Shaping a nanobody against a Klebsiella oxidoreductase

The starting design is a 113-residue nanobody, modelled with its CDR2 and CDR3 loops against a largely helical surface of an Ldh family oxidoreductase from Klebsiella pneumoniae. Binding was never measured, so every structure and outcome here is a computed prediction.

Target sequence: MKVSRETLHQLIANKLNAAGLTHNHADIIADVLVYADARGIHSHGAVRAEYYAERISKGGTNRHPTFSFEKTGPCSGILHADNAAGQVAAKMGMEHAIEIARQNGIAVVGIRRMGHSGAISYFTQQAARAGLIGLSLCQSD

Starting nanobody: QVQLQESGGGLVQPGGSLRLSCAASGTILSRHTVGWYRQAPGKERELVASIDRKDRTDYAESVEGRFTISRDNVKNTLYLQMNSLKPEDTAMYYCRDDFYGSWGQGTQVTVSS

Computed backbone of the complex, before any changes:
């Protein structure tokens, strides 16, 4: 079945919001999943929406995380993600890194207590759109 | 430096209303998800209401229909209109910018007869 990217995004976001996420967090996850499908990385695309919705419903993902950012040096910090959806944590972590890099030329941001981030290239493209070179690394279990 | 200043708390009888305000500096509230949290004695802080940069709102089930979050982008101020207050709403209320993770000092709301 073929649907527009906008329709697919809305379907995914609605499903995640119904599972308990805020509108903003649901949109971020939907963005990453649609991005993966648009790039042909279908193992990380919309097929994952049911998996994430189930995790949220069962309490495996914090629906209302309280993020905190701990600056550990002039060019470094740690985002404490409070068991947030990994896509949300990764996007926010990269936003912090971009802000620090604009002031200091380089940034390293670690993220603790995050879920699976999905297609990592989404987040390095986030840096590229800001005129920076991005590198994203994660350890999967 | 992000600074958040809550005001508008106080003592009110059950069924009453209060309007909380949060004046912000060092951040532009319209660019982030911002929200109100509360902490009752002996409990963890919990989200009460949030508003995102597209003006979409999310409410805790316990307050939906009674509380309204809003934002004045000109004054860079976040509001919480609290109607039909119950003793269970007694808590310290905090304003928070989700991106910077900053907390204000809080404003006490006490609902008792």
């Amino acid at each position: 079945m073929k649907v527009s990217r906008e329709t697919l995004h809305q379907l995914i976001a609605n499903k995640l919001n119904a599972a308990g996420l805020t509108h903003n967090h649901a949109d971020i996850i939907a963005d990453v999943l649609v991005y993966a499908d648009a790039r042909g990385i279908h193992s990380h695309g919309a097929v994952r929406a049911e998996y994430y919705a189930e995790r949220i419903s069962k309490g495996g993902t914090n629906r209302h995380p309280t993020f905190s950012f701990e600056k550990t040096g002039p060019c470094s910090g740690i985002l404490h993600a409070d068991n947030a959806a990994g896509q949300v944590a990764a996007k926010m972590g990269m936003e912090h890194a971009i802000e620090i890099a604009r002031q200091n030329g380089i940034a390293v941001v670690g993220i603790r207590r995050m879920g699976h981030s999905g297609a990592i290239s989404y987040f390095t493209q986030q840096a590229a759109r800001a005129g920076l070179i991005g590198l994203s690394l994660c350890q999967s279990d | 430096q992000v600074q958040l200043q809550e005001s508008g708390g106080g003592l009110v009888q059950p069924g009453g209303s209060l309007r909380l305000s949060c004046a912000a500096s060092g951040t532009i509230l319209s660019r982030h998800t911002v929200g109100w949290y509360r902490q009752a004695p002996g409990k963890e802080r919990e989200l009460v209401a949030s508003i995102d940069r597209k003006d979409r709102t999310d409410y805790a089930e316990s307050v939906e229909g009674r509380f309204t979050i809003s934002r004045d982008n000109v004054k860079n101020t976040l509001y919480l209109q609290m109607n039909s207050l119950k003793p269970e709403d007694t808590a310290m209320y905090y304003c928070r910018d989700d991106f910077y993770g900053s907390w204000g000092q809080g404003t006490q709301v006490t609902v008792s007869s």

Residues are numbered sequentially along each chain, not by an antibody scheme. In CDR2, Lys54 and Arg56 form salt bridges with target Asp27, while Asp58 hydrogen-bonds to target His23. Thr33 of CDR1 hydrogen-bonds to target Asn24. In CDR3, Arg96 hydrogen-bonds to the backbone of target Phe67, and Phe99 and Tyr100 meet the target helix carrying Met92 and Glu99. Framework residues Leu47 and Trp103 rest against target His64 and Thr66, respectively.

What does D52W do in CDR2? Predicted affinity decreases sharply. Asp52 only grazes target His23 and Asn24, and with tryptophan the nanobody cannot be placed reliably. A lightly engaged position may still lack room for a large ring.

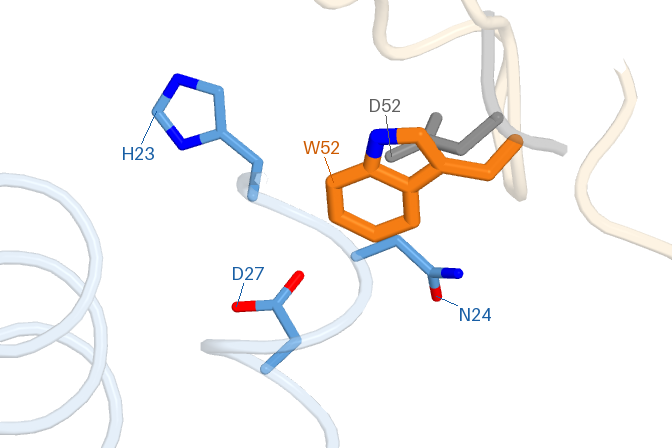
D52W near target His23, Asn24 and Asp27, with the old side chain gray, the new one orange and target residues blue. Dashes in these pictures mark polar contacts in a single prediction; the text follows the consensus of the predictions, so the two can differ.

How does F99T fare in CDR3? It brings a large decrease in predicted affinity. Phe99 lies against target Met92, Glu95 and His96, and its backbone hydrogen-bonds to that histidine. The threonine design has no convincing binding mode, probably because a short, branched side chain cannot cover the same surface.

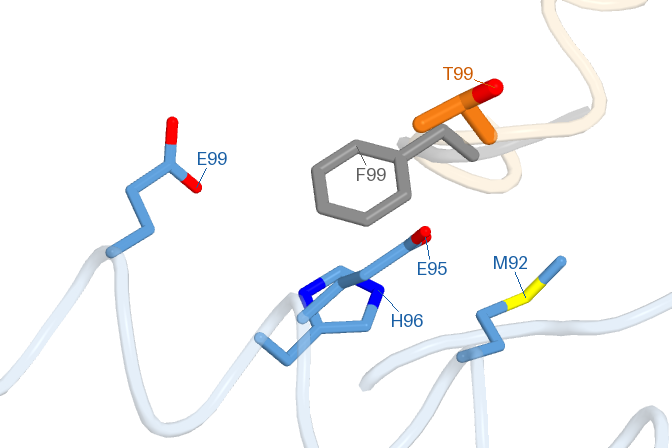
F99T overlaid on the earlier pose, with target Met92, Glu95, His96 and Glu99.

What about asparagine there, F99N? Predicted affinity again decreases steeply, and the docking is uncertain. Both small polar replacements suggest that this patch of helix prefers a broad, nonpolar partner.

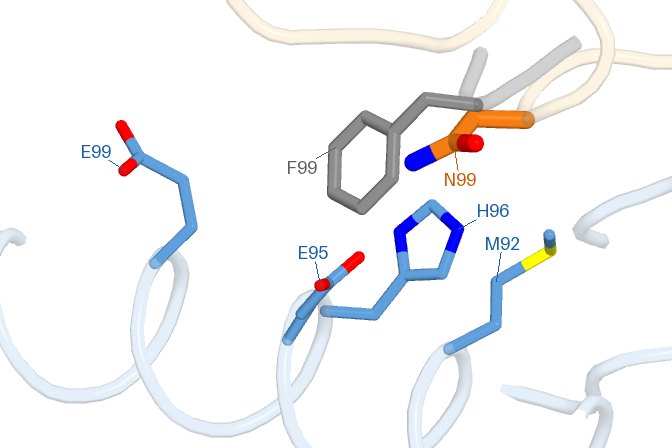
F99N beside target Met92, Glu95, His96 and Glu99.

What happens with D58M/F99L, spanning CDR2 and CDR3? The pair greatly decreases predicted affinity, leaving no dependable pose. Methionine cannot reproduce the hydrogen bonds from Asp58 to target His23, and leucine, though hydrophobic, lacks the flat ring of Phe99. Either mutation could be responsible.

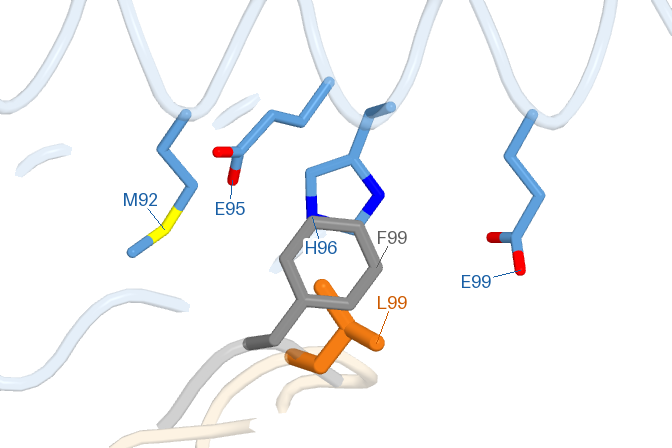
F99L overlaid on the earlier pose, facing target Met92, Glu95, His96 and Glu99.

Where does T57H/Y100R, in the same two loops, lead? Predicted affinity increases greatly. Tyr100 touches and hydrogen-bonds to target Glu99, whereas Arg100 forms a salt bridge with it. Binder position 57 only brushes target His23, before and after. The new charge pair is the likelier cause, although the mutations are not tested separately. Both are carried forward in the working design, the best so far and the basis for the next comparison.

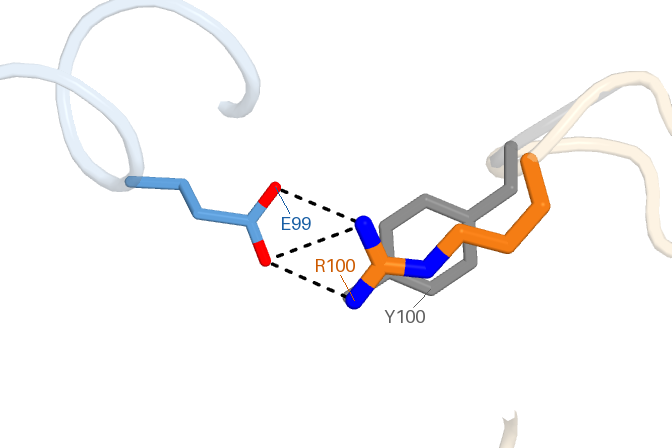
Y100R next to target Glu99.

How does CDR2 respond to K54R/R56E? There is a steep decrease in predicted affinity, and no trustworthy placement. Both original residues form salt bridges with target Asp27. Arg54 keeps its positive charge, but Glu56 would put one acid near another, making repulsion a plausible explanation.

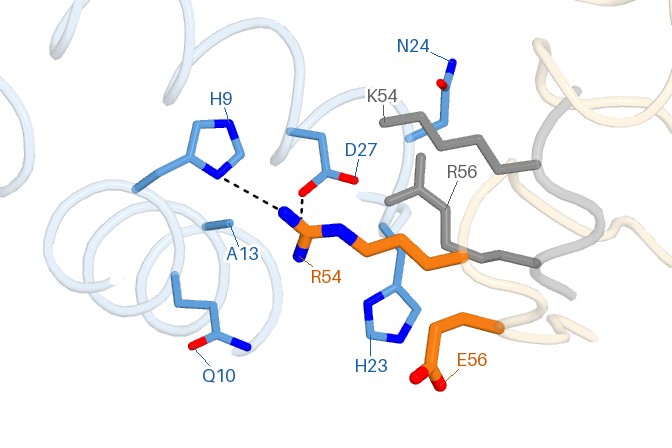
K54R/R56E with nearby target residues, including His23, Asn24 and Asp27.

What follows from R96L/D98Y in CDR3? Predicted affinity decreases heavily, and the model finds no settled arrangement. Leucine's side chain cannot replace the hydrogen bond from Arg96 to the backbone of target Phe67. Tyrosine may also crowd the spot where Asp98 skims target His25, Pro65, Phe67 and Met92. The two effects cannot be separated.

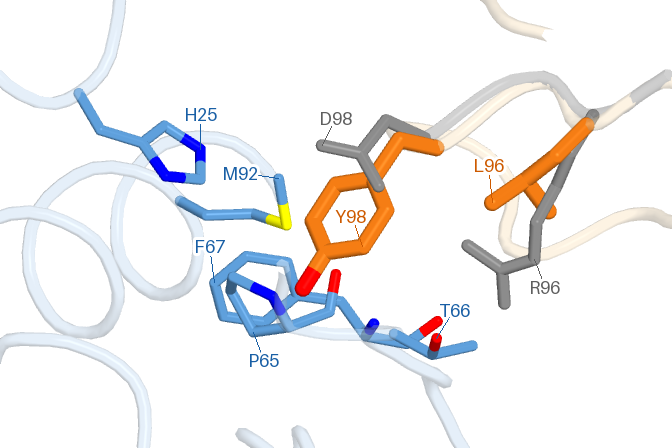
R96L/D98Y overlaid on the earlier pose, with target His25, Pro65, Thr66, Phe67 and Met92.

What is the effect of S50A in CDR2? Predicted affinity is essentially unchanged. Ser50 has only a faint contact with target Thr22, and alanine has no steady partner. Elsewhere, binder Tyr37 meets target Thr66 and binder Asp58 gains a hydrogen bond to target Asn17, without net benefit. The hydroxyl seems dispensable, but the working design keeps serine.

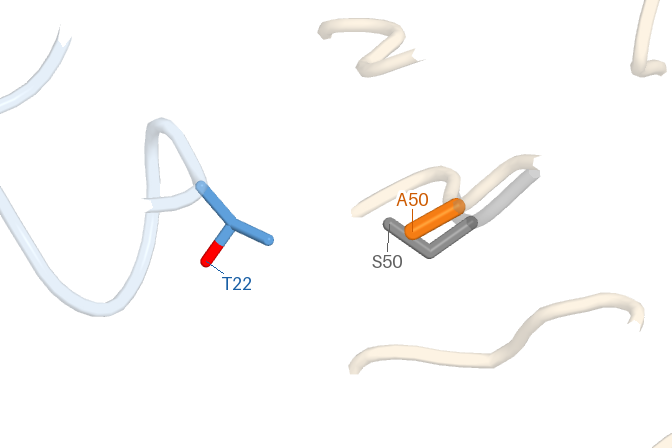
S50A beside target Thr22.

How does R56S/R100Y compare? It decreases predicted affinity by a wide margin, with no reliable docking. The mutations remove the arginines that pair with target Asp27 and Glu99, one in each loop. Losing both salt bridges probably explains the result, though each one's share is unknown.

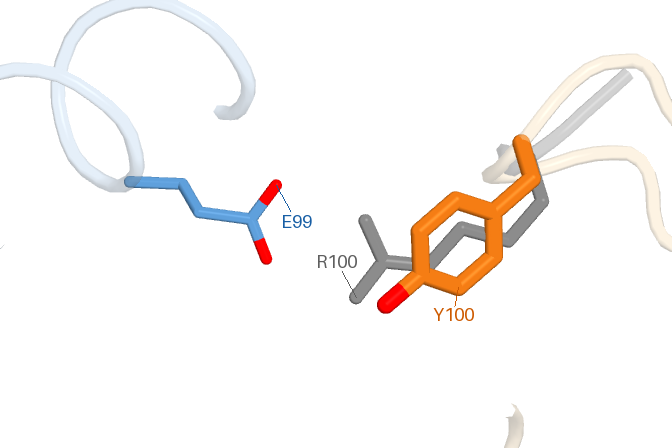
R100Y overlaid on the earlier pose, near target Glu99.

And S50Y, back in CDR2? A large decrease in predicted affinity follows. Tyrosine presses against target Thr22, which serine hardly reaches, but the nanobody shifts its pose. Since alanine is tolerated here, the added bulk probably disturbs the wider fit.

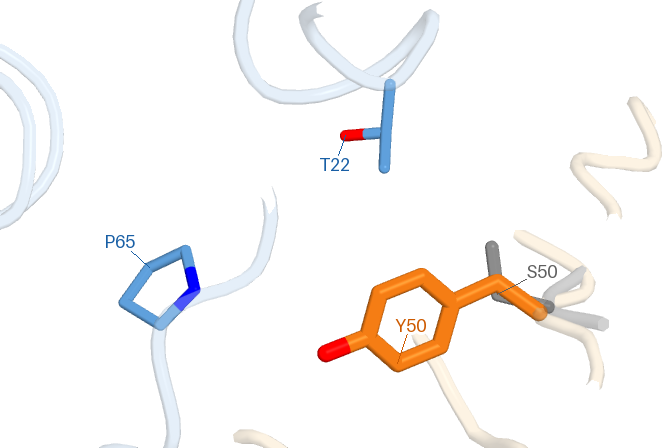
S50Y with target Thr22 and Pro65.

What does T33S do in CDR1? It leaves predicted affinity about level. In the working design, Thr33 only lightly contacts target Asn24, while Ser33 hydrogen-bonds to it. Binder Asp58 also gains a bond to target Asn17. Such bonds may merely replace ones made to water, and threonine stays.

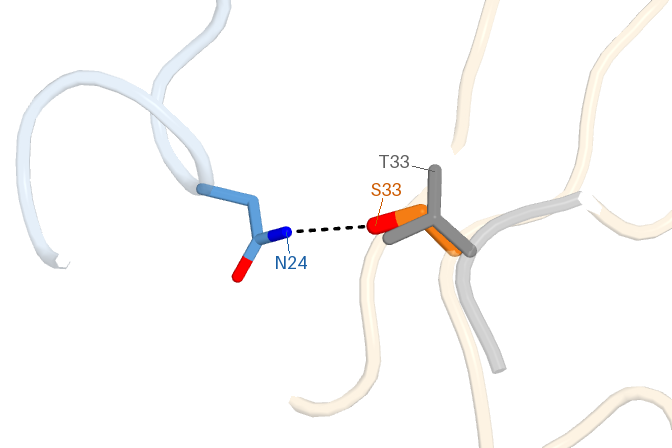
T33S beside target Asn24.

How does D98E play out in CDR3? Predicted affinity increases. Asp98 only skims its target neighbours, whereas Glu98 hydrogen-bonds to target His25 and nestles against Phe67 and Met92. The charge is the same, so the extra methylene probably supplies the reach. This mutation joins the working design.

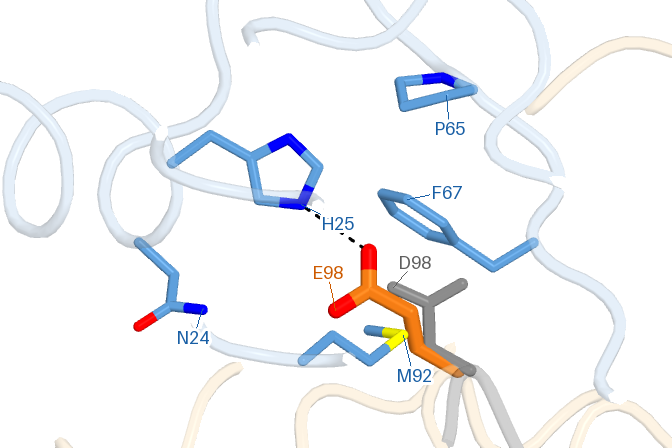
D98E among target Asn24, His25, Pro65, Phe67 and Met92.

What comes of R56L/H57P in CDR2? The design shows a severe decrease in predicted affinity. Arg56 lies against target His23 and pairs with Asp27, and His57 brushes the same histidine, but neither replacement holds a lasting contact. A new hydrogen bond from binder His32 to target Glu95 does not compensate. The lost salt bridge is a likely cause, and proline may also distort the loop.

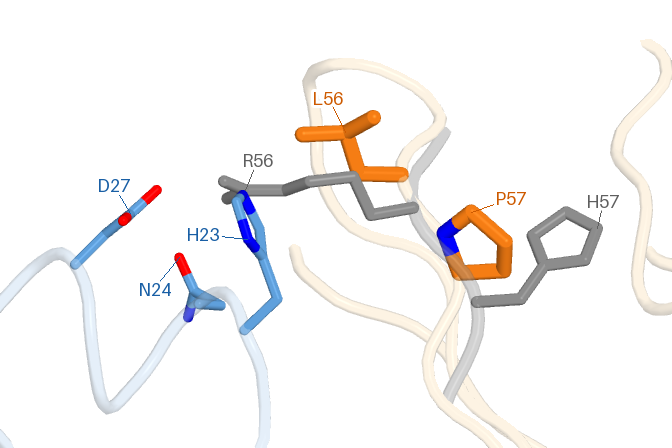
R56L/H57P near target His23, Asn24 and Asp27.

What if CDR3 takes G101K? Predicted affinity decreases sharply, and the complex becomes uncertain. Gly101 makes only glancing contact with target Phe67, so lost contacts explain little. Lysine may not fit, or the loop may need glycine's backbone freedom.

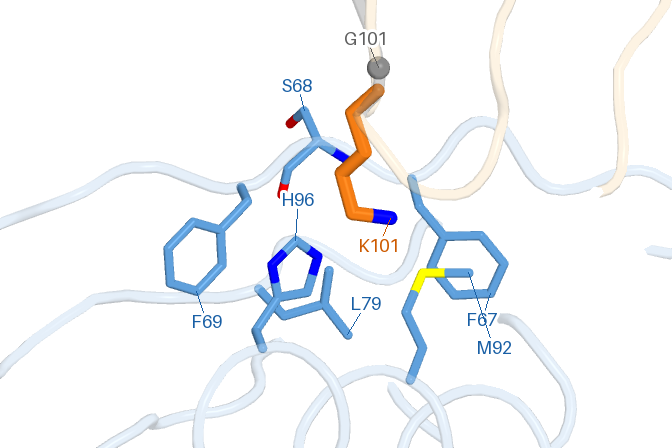
G101K overlaid on the earlier pose, with target residues including Phe67, Met92 and His96.

How does D58W fare in CDR2? It strongly decreases predicted affinity. Asp58 sits against target Thr22 and His23, hydrogen-bonding to the histidine's backbone and side chain. Tryptophan touches target Thr22 and His64 but makes neither bond, and binder Asp52 loses its contact with target Asn24. Aromatic surface appears a poor substitute for these directed polar interactions.

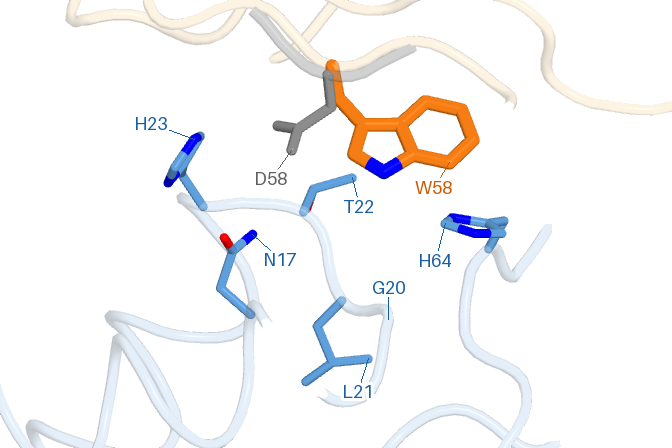
D58W with target residues including Thr22, His23 and His64.

The best design overall is T57H/D98E/Y100R, with a confidently modelled interface and a large increase in predicted affinity over the start.

Final nanobody: QVQLQESGGGLVQPGGSLRLSCAASGTILSRHTVGWYRQAPGKERELVASIDRKDRHDYAESVEGRFTISRDNVKNTLYLQMNSLKPEDTAMYYCRDEFRGSWGQGTQVTVSS

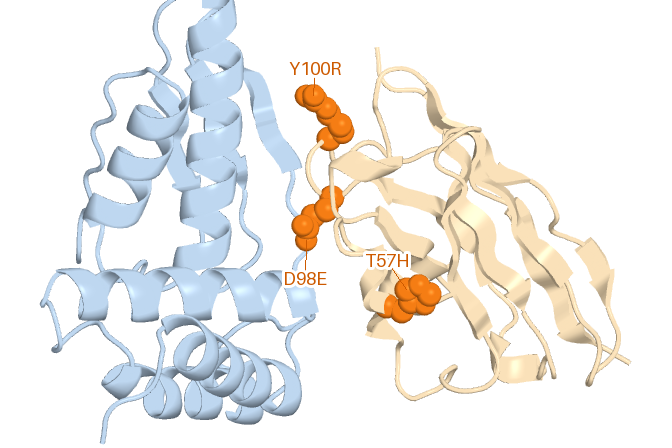
The final complex, with the target pale blue, the binder pale orange and side chains that differ from the start as orange spheres.

Against this target, the predictions favor a CDR2 with positive side chains at 54 and 56 facing target Asp27, and aspartate at 58 to hydrogen-bond with target His23. In CDR3, they favor Arg96 for the backbone of target Phe67, Glu98 to reach target His25, the Phe99 ring against target Met92, Glu95 and His96, and probably Arg100 opposite target Glu99. The evidence is most direct at binder positions 58, 98 and 99, which are each mutated alone.

Small residues are tolerated at binder positions 33 and 50. The predictions argue against bulky replacements at 50, 52, 58 and 101, small polar ones at 99, and combinations that remove or reverse the positive charge at 56.